# An antibody Fv against acyl carrier protein

The starting design is an antibody Fv that sits across helices and adjoining loops of a Burkholderiaceae acyl carrier protein. All structures and outcomes described here are computed, not measured.

Target: MSAVQHANVEERVKKIVADQFAIDVSEVRNEAHIVNDLGADRLDALLIVMSVEDEFGIEITEDQEERLQTVQQVINHVQSL

Starting design: VH: QVQLQESGPGLVKPSETLSLTCTVSGFSITQGSWHWVRQAPGKGLEWLGVIISRGRSYYNTPFTSRLTISVDTSKNQFSLKLSSVTAADTAVYYCARFSTISKDHWGQGTLVTVSS VL: EIVLTQSPDFQSVTPKEKVTITCRASQSVGQWLHWYQQKPDQSPKLLIKHASTLESGIPSRFSGSGSGTDFTLTINSLEAEDAATYYCQQTEDDIYTFGQGTKLEIK

In silico complex, binder last:
Amino acid sequence: MSAVQHANVEERVKKIVADQFAIDVSEVRNEAHIVNDLGADRLDALLIVMSVEDEFGIEITEDQEERLQTVQQVINHVQSL
Amino acid sequence: QVQLQESGPGLVKPSETLSLTCTVSGFSITQGSWHWVRQAPGKGLEWLGVIISRGRSYYNTPFTSRLTISVDTSKNQFSLKLSSVTAADTAVYYCARFSTISKDHWGQGTLVTVSS
Amino acid sequence: EIVLTQSPDFQSVTPKEKVTITCRASQSVGQWLHWYQQKPDQSPKLLIKHASTLESGIPSRFSGSGSGTDFTLTINSLEAEDAATYYCQQTEDDIYTFGQGTKLEIK
């Protein structure tokens, strides 16, 4: 996909996270820890990863998933691809 | 606001399939996770399983061979089918959405009796 | 499967007294332990999430504590309306489980 696919990565990732928890996107801080700050359980984390994969047309491995602990880290990962 | 409502037959014959539907309003079923919980008369809560928005399901171990949870995105509904029922499957069945940050949402529950 | 064991199964309590209910998990659930209240013929109602966070609209006489495997629900000054069955629930695993329940009655 083109540069358009990567447009507004921060906004799109934060919306995915906000939708998963049924909260307003303004409540999702970039530095928030998905587990420790946002309270994601195992299913929440799985759903967020799957939604990011679908939104950006990418594959996230289990090893990568373990390293993606904050909202900003997810944003950075998507932007590096 | 999010609302969940169970529907389906209240009486099912032994060996047949119990089938229930949960209608979701105020939130898109394509997001989040959607759960079934039951409670036999006088007993505790028993988690049955979940379907996540993309059709992936997890079932409690005793139910893996008999339980199917499915989603119909066009109707904003998810469903439970429990095959080969016995009297032990008589319970109030709840559909639910659990959220670790916002409020949980539960249906009102529907009693299903398995009897000849 | 993570087994949650509550104690006691049943307790008869005088109004205004402190009530303590425990929940023990067969393996660590971190902070992903939640408490529900259920009155007869009603859906369960969330009281405490993440071990200690009071749900909006729940009276401050309710509190929760613990982490890992040992958790406690406390009602500091029991009121008649608190007669109910209480359940702990873990959501650390992709298979959720509930404790067996603790029934509180008023003397």

Numbering is sequential along each chain. Antibody residues are marked heavy or light, and unmarked residues belong to the target.

Heavy CDR1 and CDR3 meet the stretch from Asp19 to Ile23, while heavy CDR2 covers a hydrophobic helical face formed by Leu43, Leu46, Leu47 and Met50. The light chain gathers around Asp41, Arg42 and Leu43. Each variant is built on, and compared with, the best design so far, called the reference.

## The hydrophobic patches and Arg42

The first variant is heavy Arg56Leu + heavy Ile101Val. The arginine grazes Leu46 and Met50, and the isoleucine rests on Phe21, Ile23 and Leu38. On this prediction, the pair would make binding stronger, and both changes enter the reference. Heavy Leu56 settles against Met50, while heavy Val101 keeps Phe21 and Ile23 but releases Leu38. Leucine plausibly suits the nonpolar methionine, though neither change is tested alone.

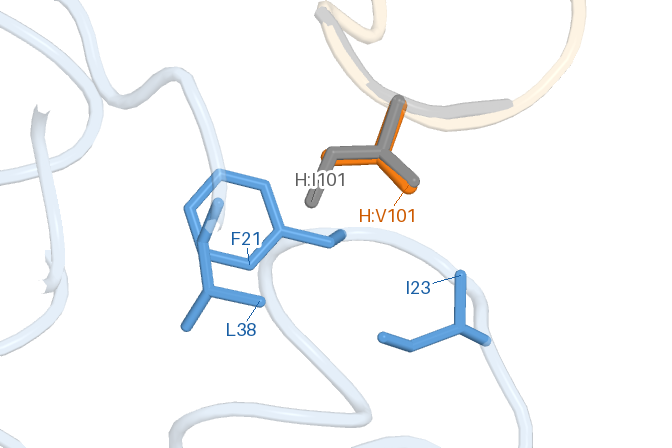
Heavy Ile101Val beside Phe21, Ile23 and Leu38, with the old side chain gray, the new one orange and target residues blue. Only one of the repeated predictions is pictured each time, with dashes for its possible hydrogen bonds; the text follows the consensus of the predictions, so the two can differ.

Light Glu92Gln neutralizes a residue that forms a salt bridge and a backbone hydrogen bond with Arg42. In silico, it should not appreciably alter affinity, so the reference stands. Glutamine only brushes Arg42, suggesting that those bonds bring little net benefit.

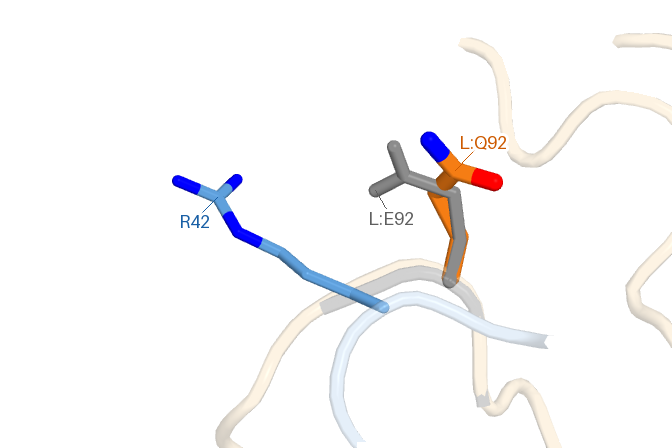
Light Glu92Gln beside Arg42.

Heavy Ser33Gly removes a side chain in faint contact with Leu47. Predicted affinity is retained, and the reference is unchanged. Glycine is equally marginal, so the serine seems dispensable. Elsewhere, light Trp32 gains Gly39 but loses its contact with Asp41 and a hydrogen bond to the Ala40 backbone.

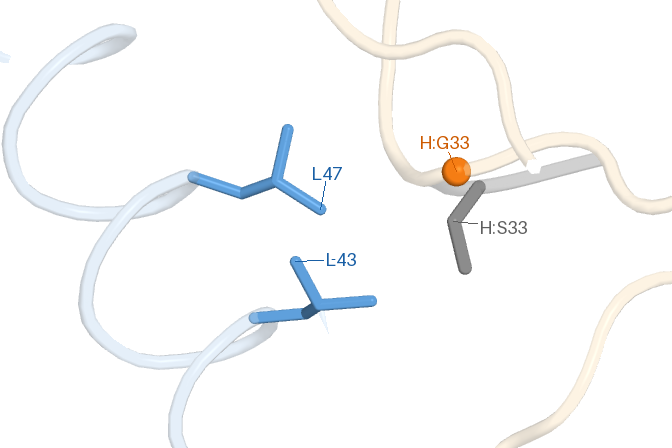
Heavy Ser33Gly near Leu43 and Leu47.

Heavy Thr100Tyr + heavy Val101Leu replaces a threonine hydrogen-bonded to Asp44 and the Gly39 backbone, and a valine lying against Phe21 and Ile23. On this prediction, binding would be about the same, and neither change is kept. Tyrosine finds no steady partner, while leucine extends the packing to Leu38. Loss and gain may offset each other.

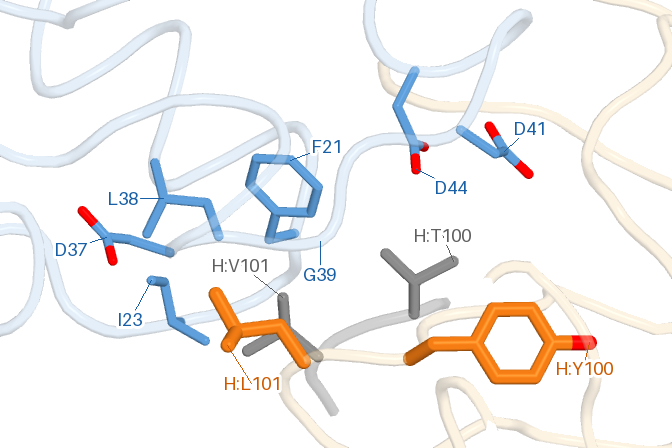
Heavy Thr100Tyr + heavy Val101Leu near Phe21, Ile23, Leu38, Gly39 and Asp44.

## The light chain around Asp41 and Leu43

Light Asp94Thr changes a residue that only skims Arg42 in the reference. In silico, it should raise affinity, and it is carried forward. Threonine fits against Arg42 and Leu43, although heavy Leu56 loses Met50. A neutral, partly nonpolar side chain probably lies more comfortably than a carboxylate beside leucine and the arginine's hydrocarbon stem.

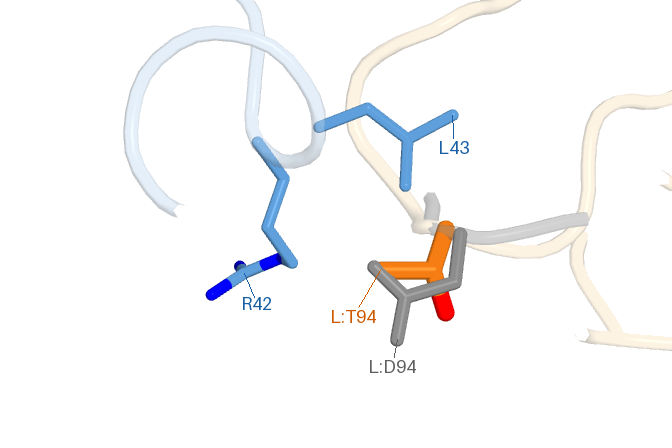
Light Asp94Thr beside Arg42 and Leu43.

In heavy Arg97Gln + light Tyr96Trp, the outgoing arginine scarcely reaches Gln20, whereas the tyrosine hydrogen-bonds to Asp41 and leans on Leu43. Modelled affinity stays level with the reference, which remains in place. Glutamine makes no lasting contact, and tryptophan holds Leu43 without the hydrogen bond. Heavy Leu56 regains Met50, perhaps compensating.

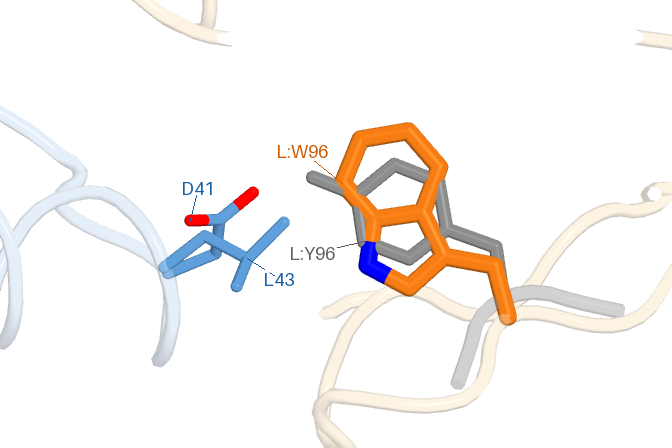
Light Tyr96Trp beside Asp41 and Leu43.

Heavy His35Met + heavy Arg97Ser + light Thr94Met alters glancing contacts with Leu43 and Gln20, respectively, and the threonine's packing against Arg42 and Leu43. On this prediction, binding would be much the same, and the set is left behind. Heavy Met35 remains marginal, heavy Ser97 has no steady partner, and heavy Tyr58 loses Leu43. Light Met94 keeps the threonine's partners, suggesting room for another uncharged side chain.

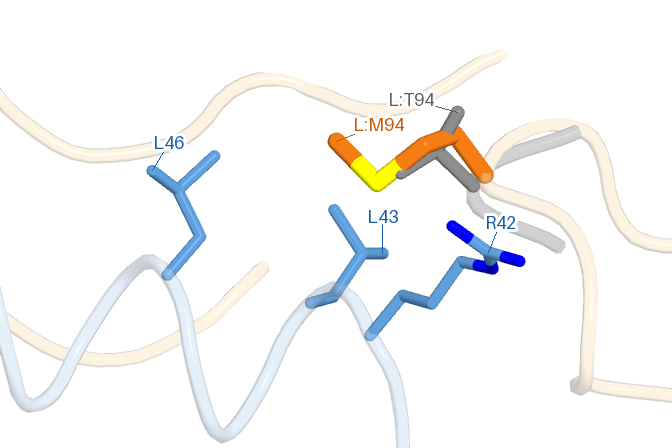
Light Thr94Met near Arg42, Leu43 and Leu46.

Light Trp32Tyr + light Thr94Asp shrinks a ring spanning Val35, Gly39 and Ala40, and restores aspartate where threonine meets Arg42 and Leu43. In silico, the pair should lower affinity, and it is dropped. Tyrosine lies against Asp41 instead, and aspartate only grazes the threonine's partners. Undoing the earlier gain probably contributes, and the smaller ring may add to the cost.

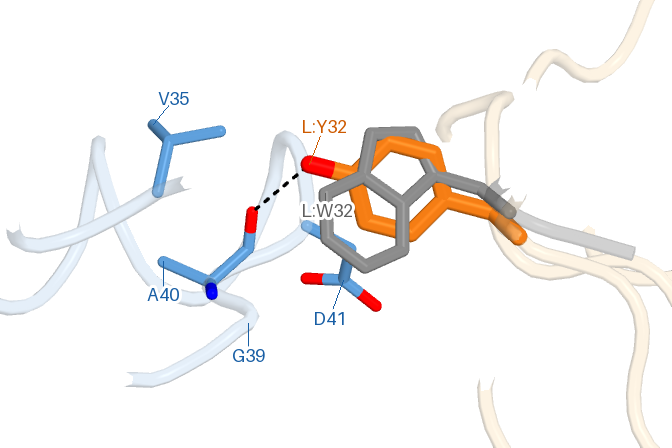
Light Trp32Tyr near Val35, Gly39, Ala40 and Asp41.

## The helical face and its neighboring loops

Heavy Ile52Leu + heavy Arg54Ser replaces an isoleucine resting on Leu47 and an arginine that forms salt bridges with Glu53 and Asp54. The arginine also lies along Met50 and hydrogen-bonds to its backbone. Predicted affinity is diminished, so the reference stands. Leucine reaches both Leu43 and Leu47, but serine hardly reaches Met50. Either the lost arginine contacts or the altered branching could be responsible.

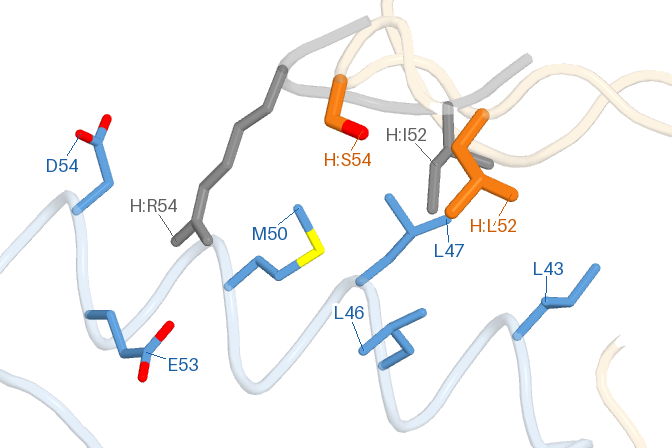
Heavy Ile52Leu + heavy Arg54Ser near Leu43, Leu47, Met50, Glu53 and Asp54.

Heavy Gln31Leu + light Thr91Ser changes residues lying against Asp19 and Asp41, respectively. On this prediction, the pair would make binding far stronger, and both join the reference. Both contacts persist, and light Ser91 adds a hydrogen bond to Asp41. Heavy Gly32 gains a backbone hydrogen bond to Gln20, and heavy Leu56 returns to Met50. The less crowded serine may aim its hydroxyl better, but the credit cannot be divided between the changes.

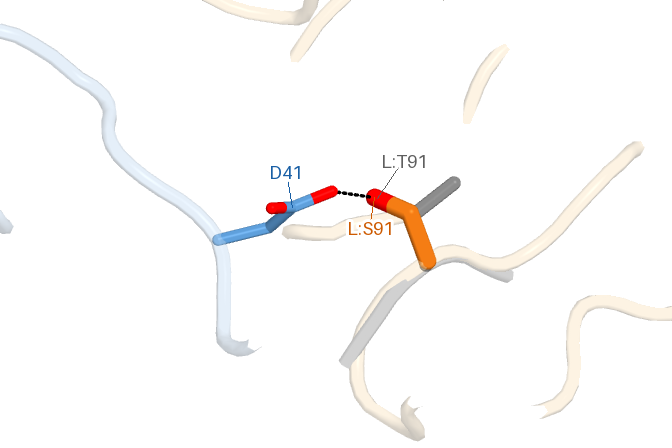
Light Thr91Ser beside Asp41.

Heavy Val101Thr swaps a methyl for a hydroxyl in a side chain now touching Phe21, Ile23 and Gly39. In silico, it should lower affinity sharply, and valine stays. Threonine keeps Phe21 and hydrogen-bonds to its backbone, but loses the other partners. Since the two shapes are so similar, this site probably needs nonpolar character.

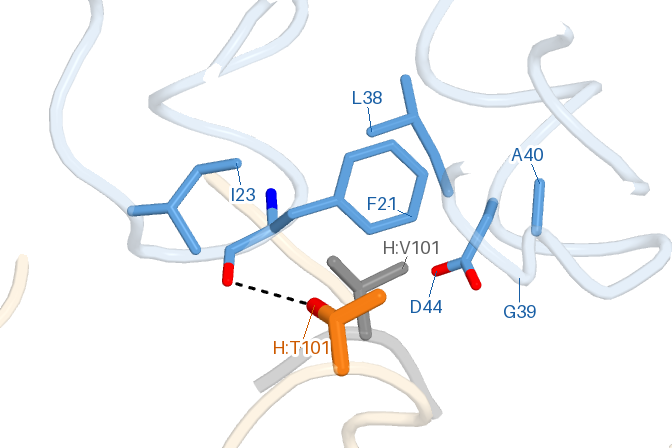
Heavy Val101Thr among Phe21, Ile23, Leu38 and Gly39.

Heavy Tyr58His changes the ring covering Leu43 and Leu46. Computed affinity falls below that of the reference, which is kept. Histidine only skims Leu46. Heavy Ile52 also loses Leu46, and heavy Arg54 loses its bonds to Glu53 and the Met50 backbone. In this setting, the smaller ring appears to loosen the loop's fit.

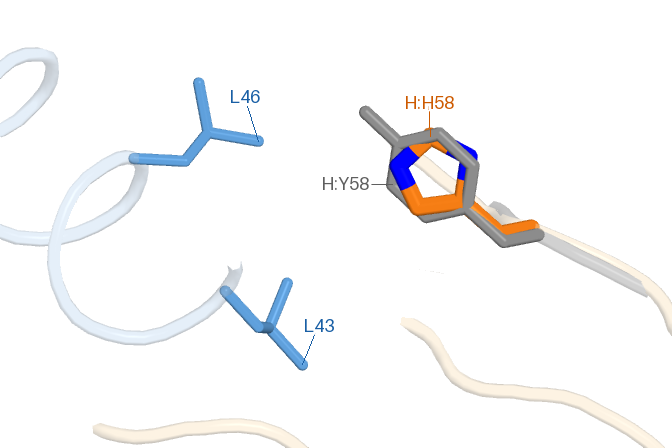
Heavy Tyr58His beside Leu43 and Leu46.

## The flanks at Ala22 and Met50

Heavy Ser102Gln lengthens a residue hydrogen-bonded to the Phe21 backbone. On this prediction, it would make binding weaker, and the reference holds. Glutamine rests on Ala22 and bonds to that backbone instead. Heavy Arg97 loses a hydrogen bond to the Gln20 backbone, and light Trp32 shifts from Gly39 to Asp41. These rearrangements may outweigh the new contact here.

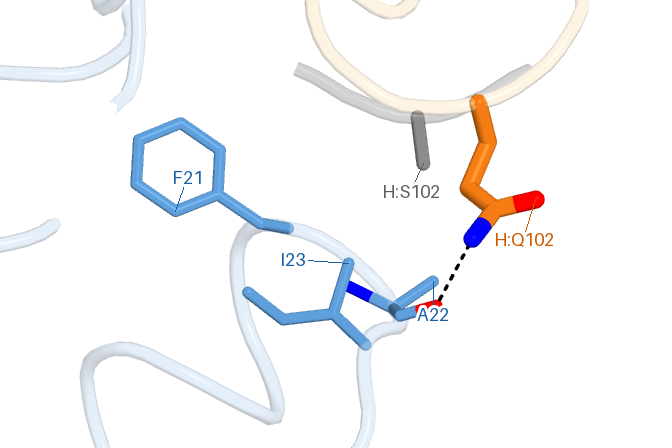
Heavy Ser102Gln near Phe21, Ala22 and Ile23.

Heavy Phe27His puts a more polar ring where phenylalanine meets Ala22. In silico, it should lower affinity, and it is set aside. Histidine merely brushes Asp19, and heavy Gly32 loses its bond to Gln20. The phenylalanine's packing probably helps position heavy CDR1.

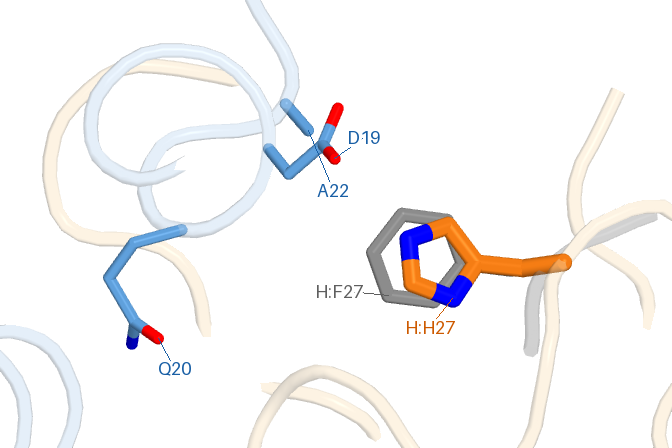
Heavy Phe27His near Asp19, Gln20 and Ala22.

Heavy Arg54Ser + heavy Tyr58His + heavy Ser102Gln replaces the arginine engaging Met50, Glu53 and Asp54, the tyrosine over Leu43 and Leu46, and the serine bonded to the Phe21 backbone. Predicted affinity improves over the reference, and all three changes are adopted.

Heavy Ser54 has no steady contact, heavy His58 now covers both leucines, and heavy Gln102 bonds to the Ala22 backbone. Heavy Leu31 gains Ala22, heavy Gly32 trades its Gln20 bond for a backbone-to-backbone bond with Asp19, and heavy Trp47 in the framework reaches Leu43. Heavy Ile52 gives up Leu46 and Met50. Each change previously appeared in a poorer variant, so together they may permit a different seating, although the contacts do not fully explain the reversal.

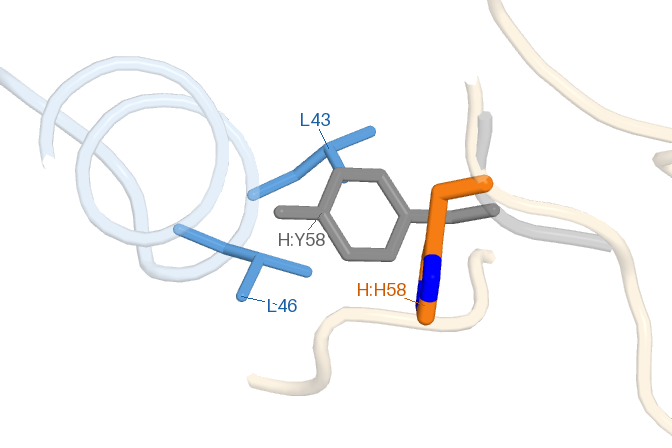
Heavy Tyr58His beside Leu43 and Leu46, with the old binder laid onto the new pose.

Heavy Leu56Met + light Tyr96Met replaces a leucine against Met50 and Ser51, and the tyrosine that bonds to Asp41 and covers Leu43. On this prediction, the pair would make binding weaker, and neither is kept. Heavy Met56 meets Met50 and Asp54, light Met96 only grazes Asp41 and Leu43, and heavy Trp47 loses Leu43. Since a variant carrying light Trp96 holds level, losing the aromatic ring is a plausible cause, though not an isolated one.

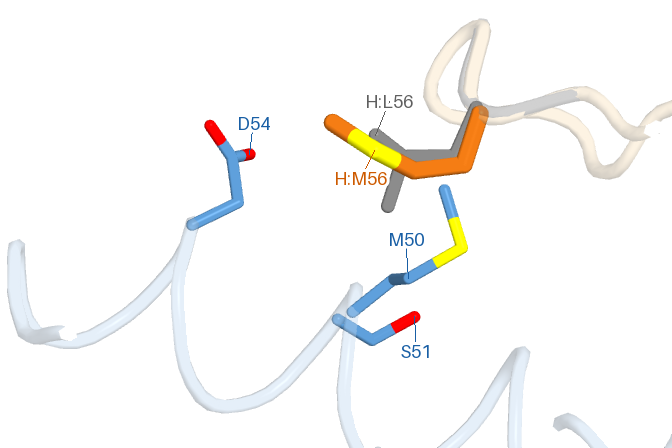
Heavy Leu56Met near Met50, Ser51 and Asp54.

## The interface as a whole

The best design carries heavy Gln31Leu + Arg54Ser + Arg56Leu + Tyr58His + Ile101Val + Ser102Gln, with light Thr91Ser + Asp94Thr. It is predicted to bind far more strongly than the starting design, through a confidently modelled interface.

Final design: VH: QVQLQESGPGLVKPSETLSLTCTVSGFSITLGSWHWVRQAPGKGLEWLGVIISSGLSHYNTPFTSRLTISVDTSKNQFSLKLSSVTAADTAVYYCARFSTVQKDHWGQGTLVTVSS VL: EIVLTQSPDFQSVTPKEKVTITCRASQSVGQWLHWYQQKPDQSPKLLIKHASTLESGIPSRFSGSGSGTDFTLTINSLEAEDAATYYCQQSEDTIYTFGQGTKLEIK

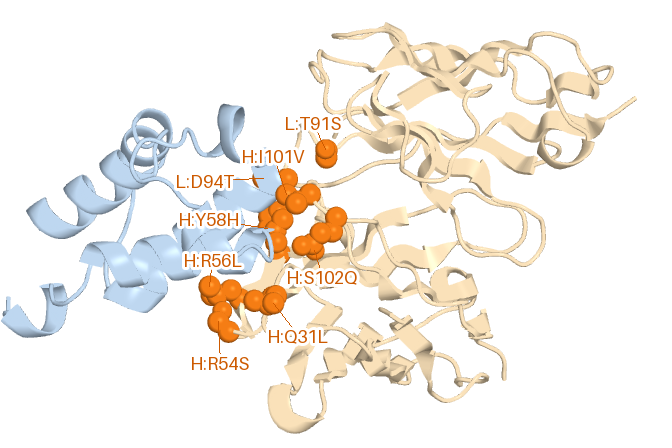
The final complex, with the target pale blue, the binder pale orange and side chains that differ from the start as orange spheres.

The predictions favor largely nonpolar cover for the face from Leu43 to Met50, supplied by heavy Trp47, Val50, Ile52, Leu56 and His58. Around Asp41, Arg42 and Leu43, they favor an uncharged residue at light 94. Combined changes also point to a small hydroxyl at light 91, an aromatic ring at light 96 and tryptophan at light 32.

Along Asp19 to Ile23, they favor hydrophobic residues at heavy 27 and perhaps heavy 31. Heavy 101 fares best when aliphatic, although it is not among the final pose's main contacts.

The changes to avoid, on these predictions, are polar replacements at heavy 27 or 101 and aspartate at light 94. Heavy His58 and Gln102 are unfavorable singly but favorable as a set with heavy Ser54, so the three are best kept together.